The target is a bacterial YCII-related domain-containing protein, possibly one domain of a larger chain. The site is a mostly helical surface bordered by loops and a strand.

Target sequence: MPELEQFLYVLRPARVEMITEGPTDREQEVVGRHFQHLKHLAADGIVLMAGRTSDSGADTMGHVVFEAESATAARRLMESDPAIIDGVMTATFYPYRVAVTGGAFAGKEHG

Starting nanobody: QVQLQESGGGLVQAGGSLRLSCTTSGLTKLLMSLSWFRQAPGEEREFVGAIMGGVDDTDYADSVKGRFTISRDNAKNTFYLQMNSLKTEDTAVYYCAAAKWFYSSTERDYDYWGQGTQVTVSS

Here is the predicted structure of the unmutated complex.
């Protein structure tokens, strides 16, 4: 079996007012599909964790840590995210390595 | 300011049904997720289920899957908890809670809470 590699993409709002003033109806729908997409990938074991910062400012960001067989496959997976496809968020892509995991984190069901 | 108000609680026989409502007001477009929690006397508050706005994505605690359904009516700014096949262990105060973004099963992730409505299931 080929060894899977780890990757990270960092999401930021394309329109800051989505965070500071609230989403439009279109933005709500896209963010909802983004959430469903991540839940499905996590259930399939592809997404290792996803989260976002809890702040309400312009520096707010989301994070998706996931596995893929290559950087090329990983970029295509990132580009399939509904938030990126529909331009509600932008992303920065990184090769990654999970260095430490906490037992309490691993023992909880994702919410 | 955001306000949540539950209603529809009461006494019901085991096997029966009840629908709870959670009416939202204030800056409600900032609220993308709504969850129901419940607390029996002497117990900790527990997650019942949640709905994500925009696409109506839902999730439920194992103890209520298949019996409870969450839905919403955006025109009325109201979310519902339809409770079917009720059991005595469903007796609790039911709370709605809202979050700006994504739902979770952790009560600390919710910024806004209703006052609760009592549901009592008799045998």
């Amino acid at each position: 079996m080929p060894e899977l590699e780890q990757f990270l993409y960092v999401l930021r709002p394309a329109r800051v007012e989505m965070i500071t003033e609230g989403p439009t109806d279109r933005e709500q729908e896209v963010v909802g599909r983004h959430f469903q997409h991540l839940k499905h990938l996590a259930a399939d074991g592809i997404v290792l964790m996803a989260g976002r910062t809890s702040d309400s400012g312009a520096d707010t960001m989301g994070h998706v840590v996931f596995e893929a067989e290559s950087a090329t496959a990983a970029r295509r997976l990132m580009e399939s995210d509904p938030a990126i496809i529909d331009g509600v968020m932008t992303a920065t892509f990184y090769p990654y390595r999970v260095a430490v995991t906490g037992g309490a984190f691993a023992g909880k069901e994702h919410g | 300011q955001v306000q949540l108000q539950e209603s529809g609680g009461g006494l019901v026989q085991a096997g029966g049904s009840l629908r709870l409502s959670c009416t939202t007001s204030g800056l409600t477009k900032l609220l993308m997720s709504l969850s129901w929690f419940r607390q029996a006397p002497g117990e900790e508050r527990e997650f019942v289920g949640a709905i994500m706005g925009g696409v109506d994505d839902t999730d439920y605690a194992d103890s209520v899957k298949g019996r409870f359904t969450i839905s919403r009516d955006n025109a009325k700014n109201t979310f519902y908890l339809q409770m079917n096949s009720l059991k005595t262990e469903d007796t609790a105060v039911y709370y709605c809670a809202a979050a700006k973004w994504f739902y979770s099963s952790t009560e600390r992730d919710y910024d806004y809470w209703g006052q609760g409505t009592q549901v009592t299931v008799s045998s």

Numbering runs sequentially along each chain, with no antibody scheme. All structures and effects on binding here are computed from a model of the interface, not measured.

The first candidate combines Lys29 to Arg in CDR1 with Lys100 to Arg in CDR3. Lys29 grazes the target's Pro23 and Gln28, while Lys100 hydrogen bonds to its Ser56. The pair comes out ahead in the prediction and is kept. Arg29 and Arg100 hydrogen bond to the target backbone at Glu21 and Ile19, respectively. Arginine's reach and extra donors probably suit these carbonyls, though neither mutation can be credited alone.

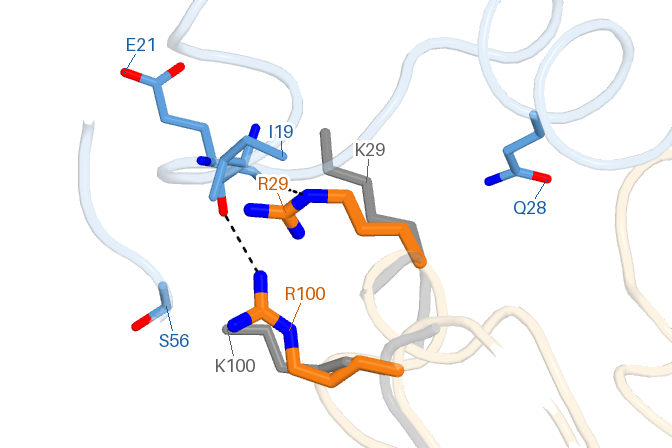
Lys29 to Arg and Lys100 to Arg, with old side chains gray, new ones orange, and target Ile19, Glu21, Gln28 and Ser56 blue. Dashes in these pictures mark polar contacts in a single prediction; the description keeps to bonds found in a majority of the models.

Next, Trp101 to Asp replaces a CDR3 ring lying against target Met18, Ile19, Pro23, Val31 and Arg52. Computed binding goes up, and the mutation stays. Asp101 forms a salt bridge with Arg52, and binder Leu31 gains a backbone hydrogen bond to target Gln28. Pairing with the arginine seems worth more than broad hydrophobic contact.

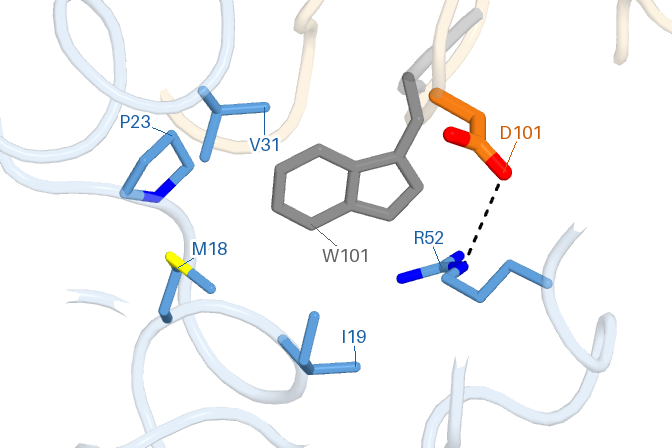
Trp101 to Asp beside target Met18, Ile19, Pro23, Val31 and Arg52.

In CDR2, Gly53 to Leu adds a side chain where the binder only brushes target Gln28 and Gly32. It outperforms in silico and is carried forward. Leu53 rests against Gln28, plausibly filling space that glycine leaves empty.

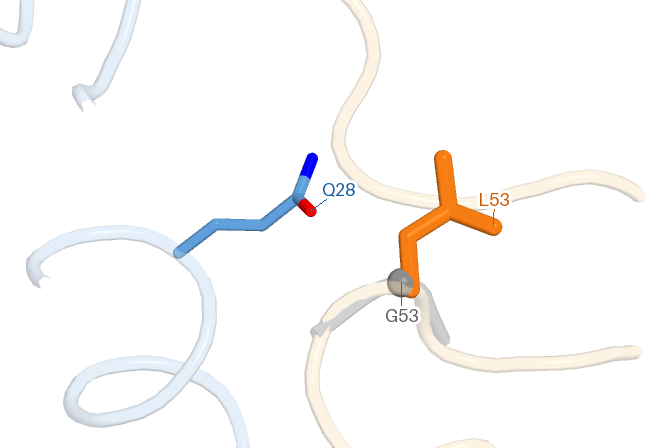
Gly53 to Leu next to target Gln28.

Phe102 to Val shrinks a CDR3 residue that contacts target His34 and Phe35. This ranks higher and becomes the best design so far. Val102 keeps the Phe35 contact, binder Asp101 now packs against target Arg52, and binder Asp56 gains a backbone hydrogen bond to target Gln36. The smaller side chain may let the loops settle better.

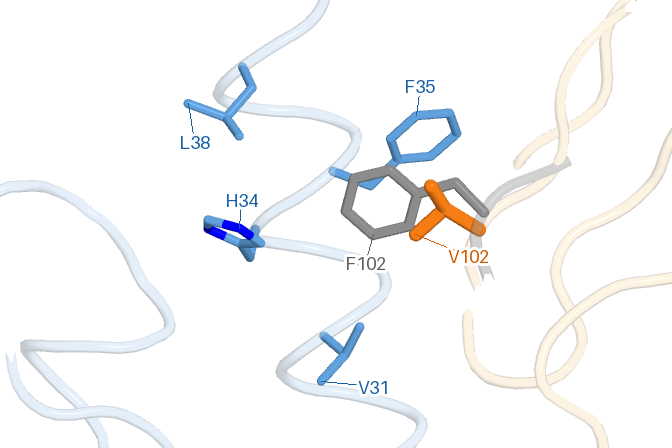
Phe102 to Val among target Val31, His34, Phe35 and Leu38.

Ser105 to Arg changes a CDR3 position with no consistent target contact. The prediction is essentially level, so serine stays. The arginine only skims Gly111 at the target's C terminus, apparently finding no useful partner.

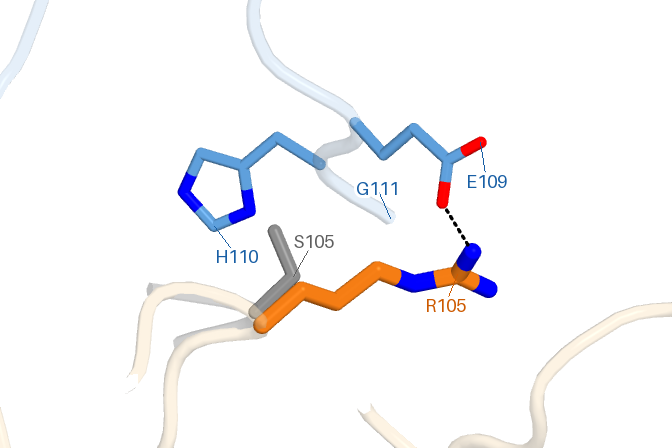
Ser105 to Arg near target Glu109, His110 and Gly111.

Another candidate pairs Leu31 to Asp in CDR1 with Val102 to Tyr. Leu31 bonds through its backbone to target Gln28, and Val102 sits against target Phe35. The pair falls far behind in the prediction and is dropped. The binder cannot be placed reliably, so there are no new contacts to interpret. Added charge, restored bulk or both could be responsible.

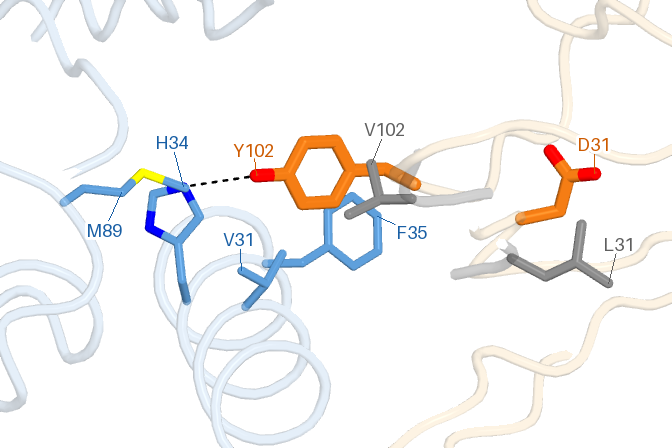
Leu31 to Asp and Val102 to Tyr, with target Val31, His34, Phe35 and Met89.

Arg29 to Leu swaps the CDR1 side chain that hydrogen bonds to the backbone of target Glu21. It ranks lower, and arginine is retained. Leu29 merely grazes target Gly22 and Pro23. Its side chain cannot donate a hydrogen bond, which likely explains the decline.

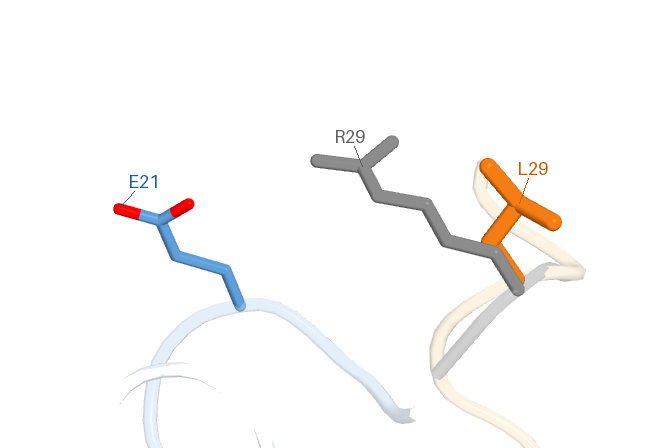
Arg29 to Leu beside target Glu21.

Tyr103 to Trp enlarges a CDR3 ring that lies against target Phe35 and hydrogen bonds to target Lys39. The candidate underperforms in silico and is set aside. Trp103 still meets Phe35 but loses the hydrogen bond, and a new salt bridge from binder Asp59 to Lys39 does not make up the difference. Tyrosine's hydroxyl appears useful here.

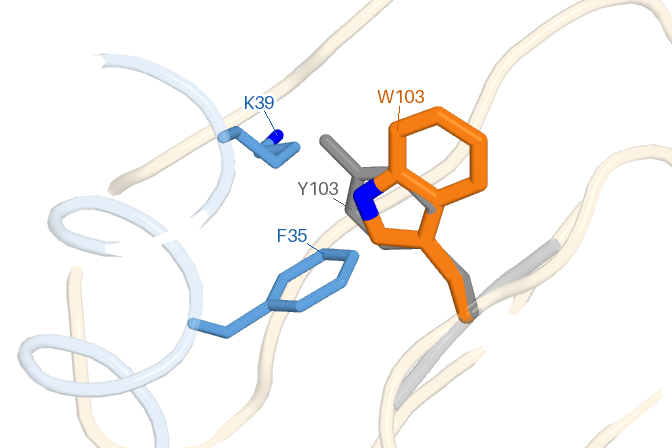
Tyr103 to Trp with target Phe35 and Lys39.

Gly54 to Ser alters a CDR2 residue in faint contact with target Gln28 and Glu29. Computed binding drops sharply, so glycine remains. Ser54 actually packs against Gln28 and hydrogen bonds to its backbone, although binder Asp101 loses its packing with target Arg52. These contacts hardly explain so large a drop. The loop may need a shape that glycine adopts more easily.

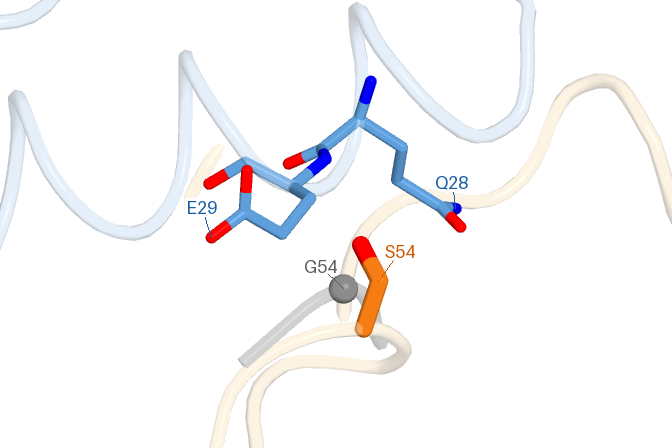
Gly54 to Ser near target Gln28 and Glu29.

In the same loop, Leu53 to Phe comes together with Gly54 to Glu. Leu53 leans on target Gln28, while Gly54 lightly touches Gln28 and Glu29. The combination ranks far lower and is discarded. Phe53 scarcely meets Gln28, and Glu54 presses against target Asp25, Gln28 and Glu29. Repulsion from Asp25 is plausible, but cannot be separated from losing glycine or enlarging position 53.

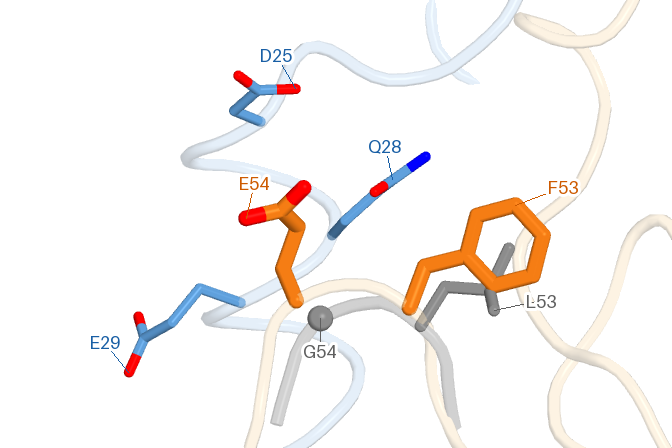
Leu53 to Phe and Gly54 to Glu beside target Asp25, Gln28 and Glu29.

Asp59 to Leu removes a CDR2 charge that has no stable partner on the target. It comes out far behind in the prediction and is not kept. Leu59 brushes target Glu109 and Gly111, and binder Tyr103 makes a backbone hydrogen bond with Gly111. Meanwhile, binder Leu31 and Met32 lose their hold on target Gln28, and Met32 also leaves Pro23. Contact with the target's tail may come at CDR1's expense.

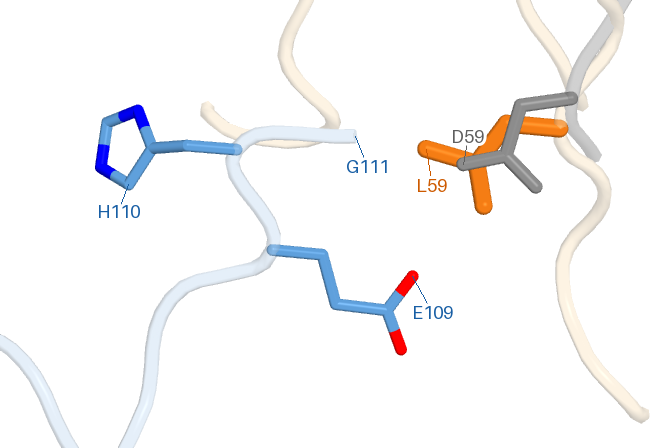
Asp59 to Leu near target Glu109, His110 and Gly111.

Back in CDR3, Arg100 to Ala is tried with Val102 to Thr. Arg100 bonds to the backbone of target Ile19, and Val102 contacts target Phe35. Computed binding falls steeply, and neither is adopted. Ala100 only grazes target Arg52, and Thr102 has no lasting contact. The binder shifts, pulling its Met32 off the target and bringing its Arg29 near the like-charged Arg52. Losing both contacts probably unseats it, though each mutation's share is unknown.

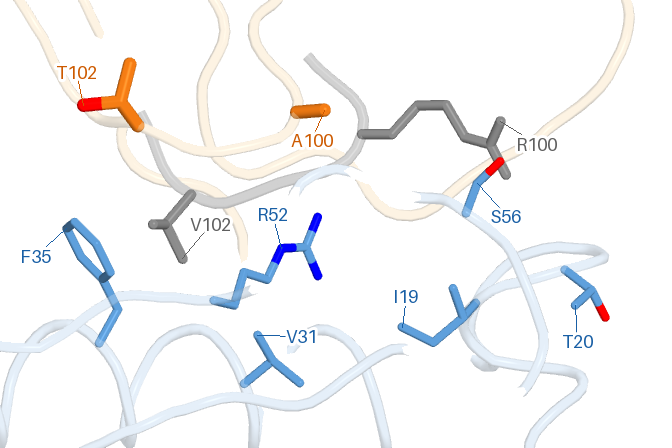
Arg100 to Ala and Val102 to Thr, with target residues including Ile19, Phe35 and Arg52.

Asp59 to Ser puts a small polar residue at the CDR2 position where aspartate has no regular target contact. It ranks about even, leaving the best design so far unchanged. Serine also finds no partner, which suggests that leucine's penalty reflects its bulk or hydrophobicity more than the lost charge. The bond from binder Asp56 to target Gln36 disappears too, so it seems dispensable.

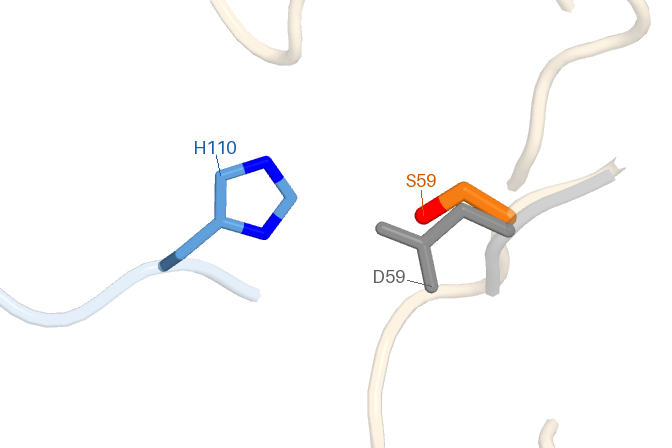
Asp59 to Ser with target His110.

Met32 to Ala trims a CDR1 side chain nestled against target Pro23, Gln28 and Val31. This is expected to hurt considerably, and methionine stays. Ala32 makes no sustained contact, presumably being too short to reach this largely nonpolar patch.

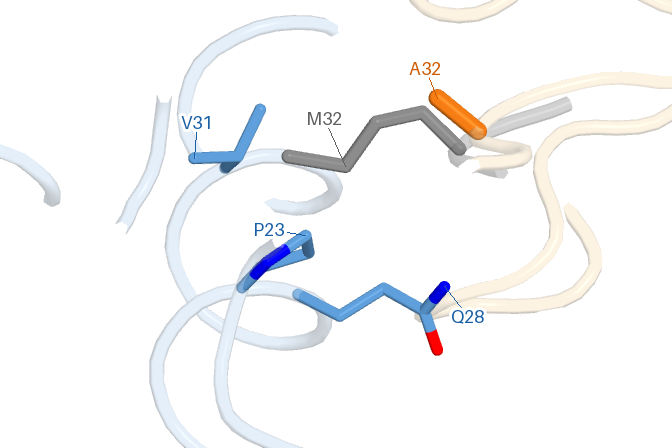
Met32 to Ala beside target Pro23, Gln28 and Val31.

Asp57 to Tyr replaces a CDR2 residue that packs and hydrogen bonds with target Gln36 and forms a salt bridge with target Lys39. Computed binding goes down, so aspartate is kept. Tyr57 lies against target Phe35, Gln36 and Lys39 without those polar bonds. Binder Tyr103 also loses its bond to Lys39, which now pairs with binder Asp59. Packing seems a poor substitute for the original polar network.

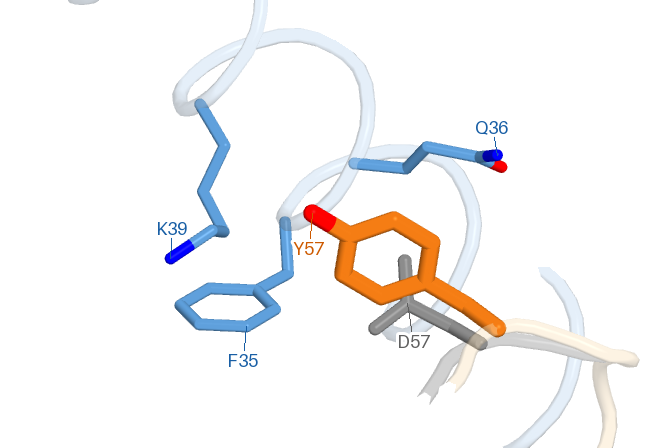
Asp57 to Tyr among target Phe35, Gln36 and Lys39.

Thr106 to Pro changes a CDR3 residue that does not reliably touch the target. It ranks lower and is left out. Proline gains no contact, so the interface offers no explanation. Its rigid backbone may disturb the loop.

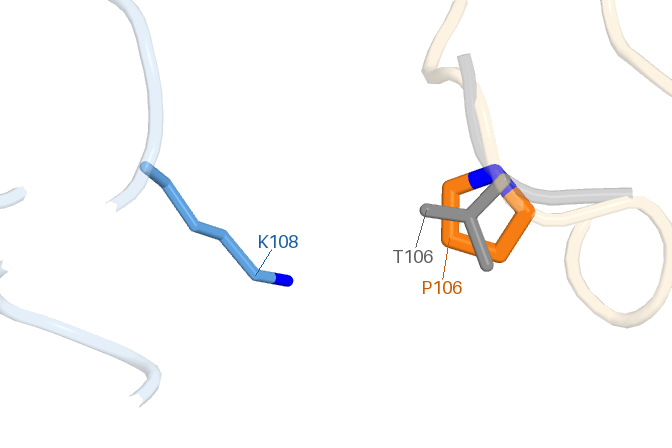
Thr106 to Pro with target Lys108.

The best design overall carries Lys29 to Arg, Gly53 to Leu, Lys100 to Arg, Trp101 to Asp and Phe102 to Val. It ranks far above the start, with a confidently predicted interface.

Final sequence: QVQLQESGGGLVQAGGSLRLSCTTSGLTRLLMSLSWFRQAPGEEREFVGAIMLGVDDTDYADSVKGRFTISRDNAKNTFYLQMNSLKTEDTAVYYCAAARDVYSSTERDYDYWGQGTQVTVSS

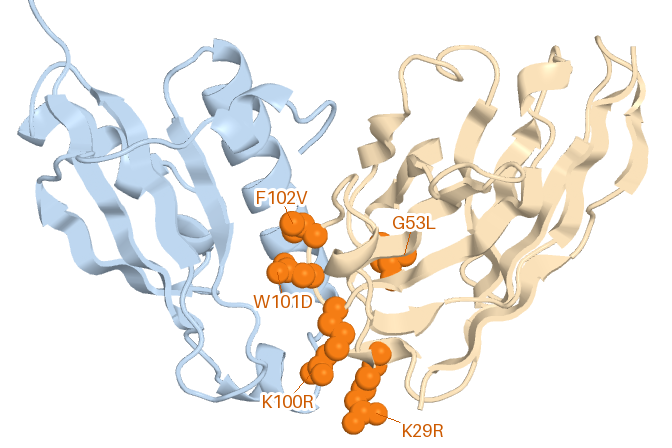
The whole final complex, with the target pale blue, the binder pale orange and side chains that differ from the start as orange spheres.

Against this target, the predictions favor well-sized hydrophobic side chains surrounded by specific polar partners. For packing, that means a long nonpolar Met32 against target Pro23, Gln28 and Val31, Leu53 against Gln28, and a compact Val102 against Phe35. Binder Met52 and Val55 also pack along this helix, though neither is tested by mutation.

On the polar side, they favor acidic Asp101 and Asp57 opposite target Arg52 and Lys39, with Tyr103 offering a ring to Phe35 and a hydroxyl to Lys39. Long donors, Arg29 and Arg100, reach the target backbone at Glu21 and Ile19, although only position 29 is tested alone.

The predictions argue against replacing binder Gly54, shortening Met32, trading those polar bonds for hydrophobic bulk, or placing leucine at 59 or proline at 106. Asp31 with Tyr102, and Ala100 with Thr102, are disfavored as pairs.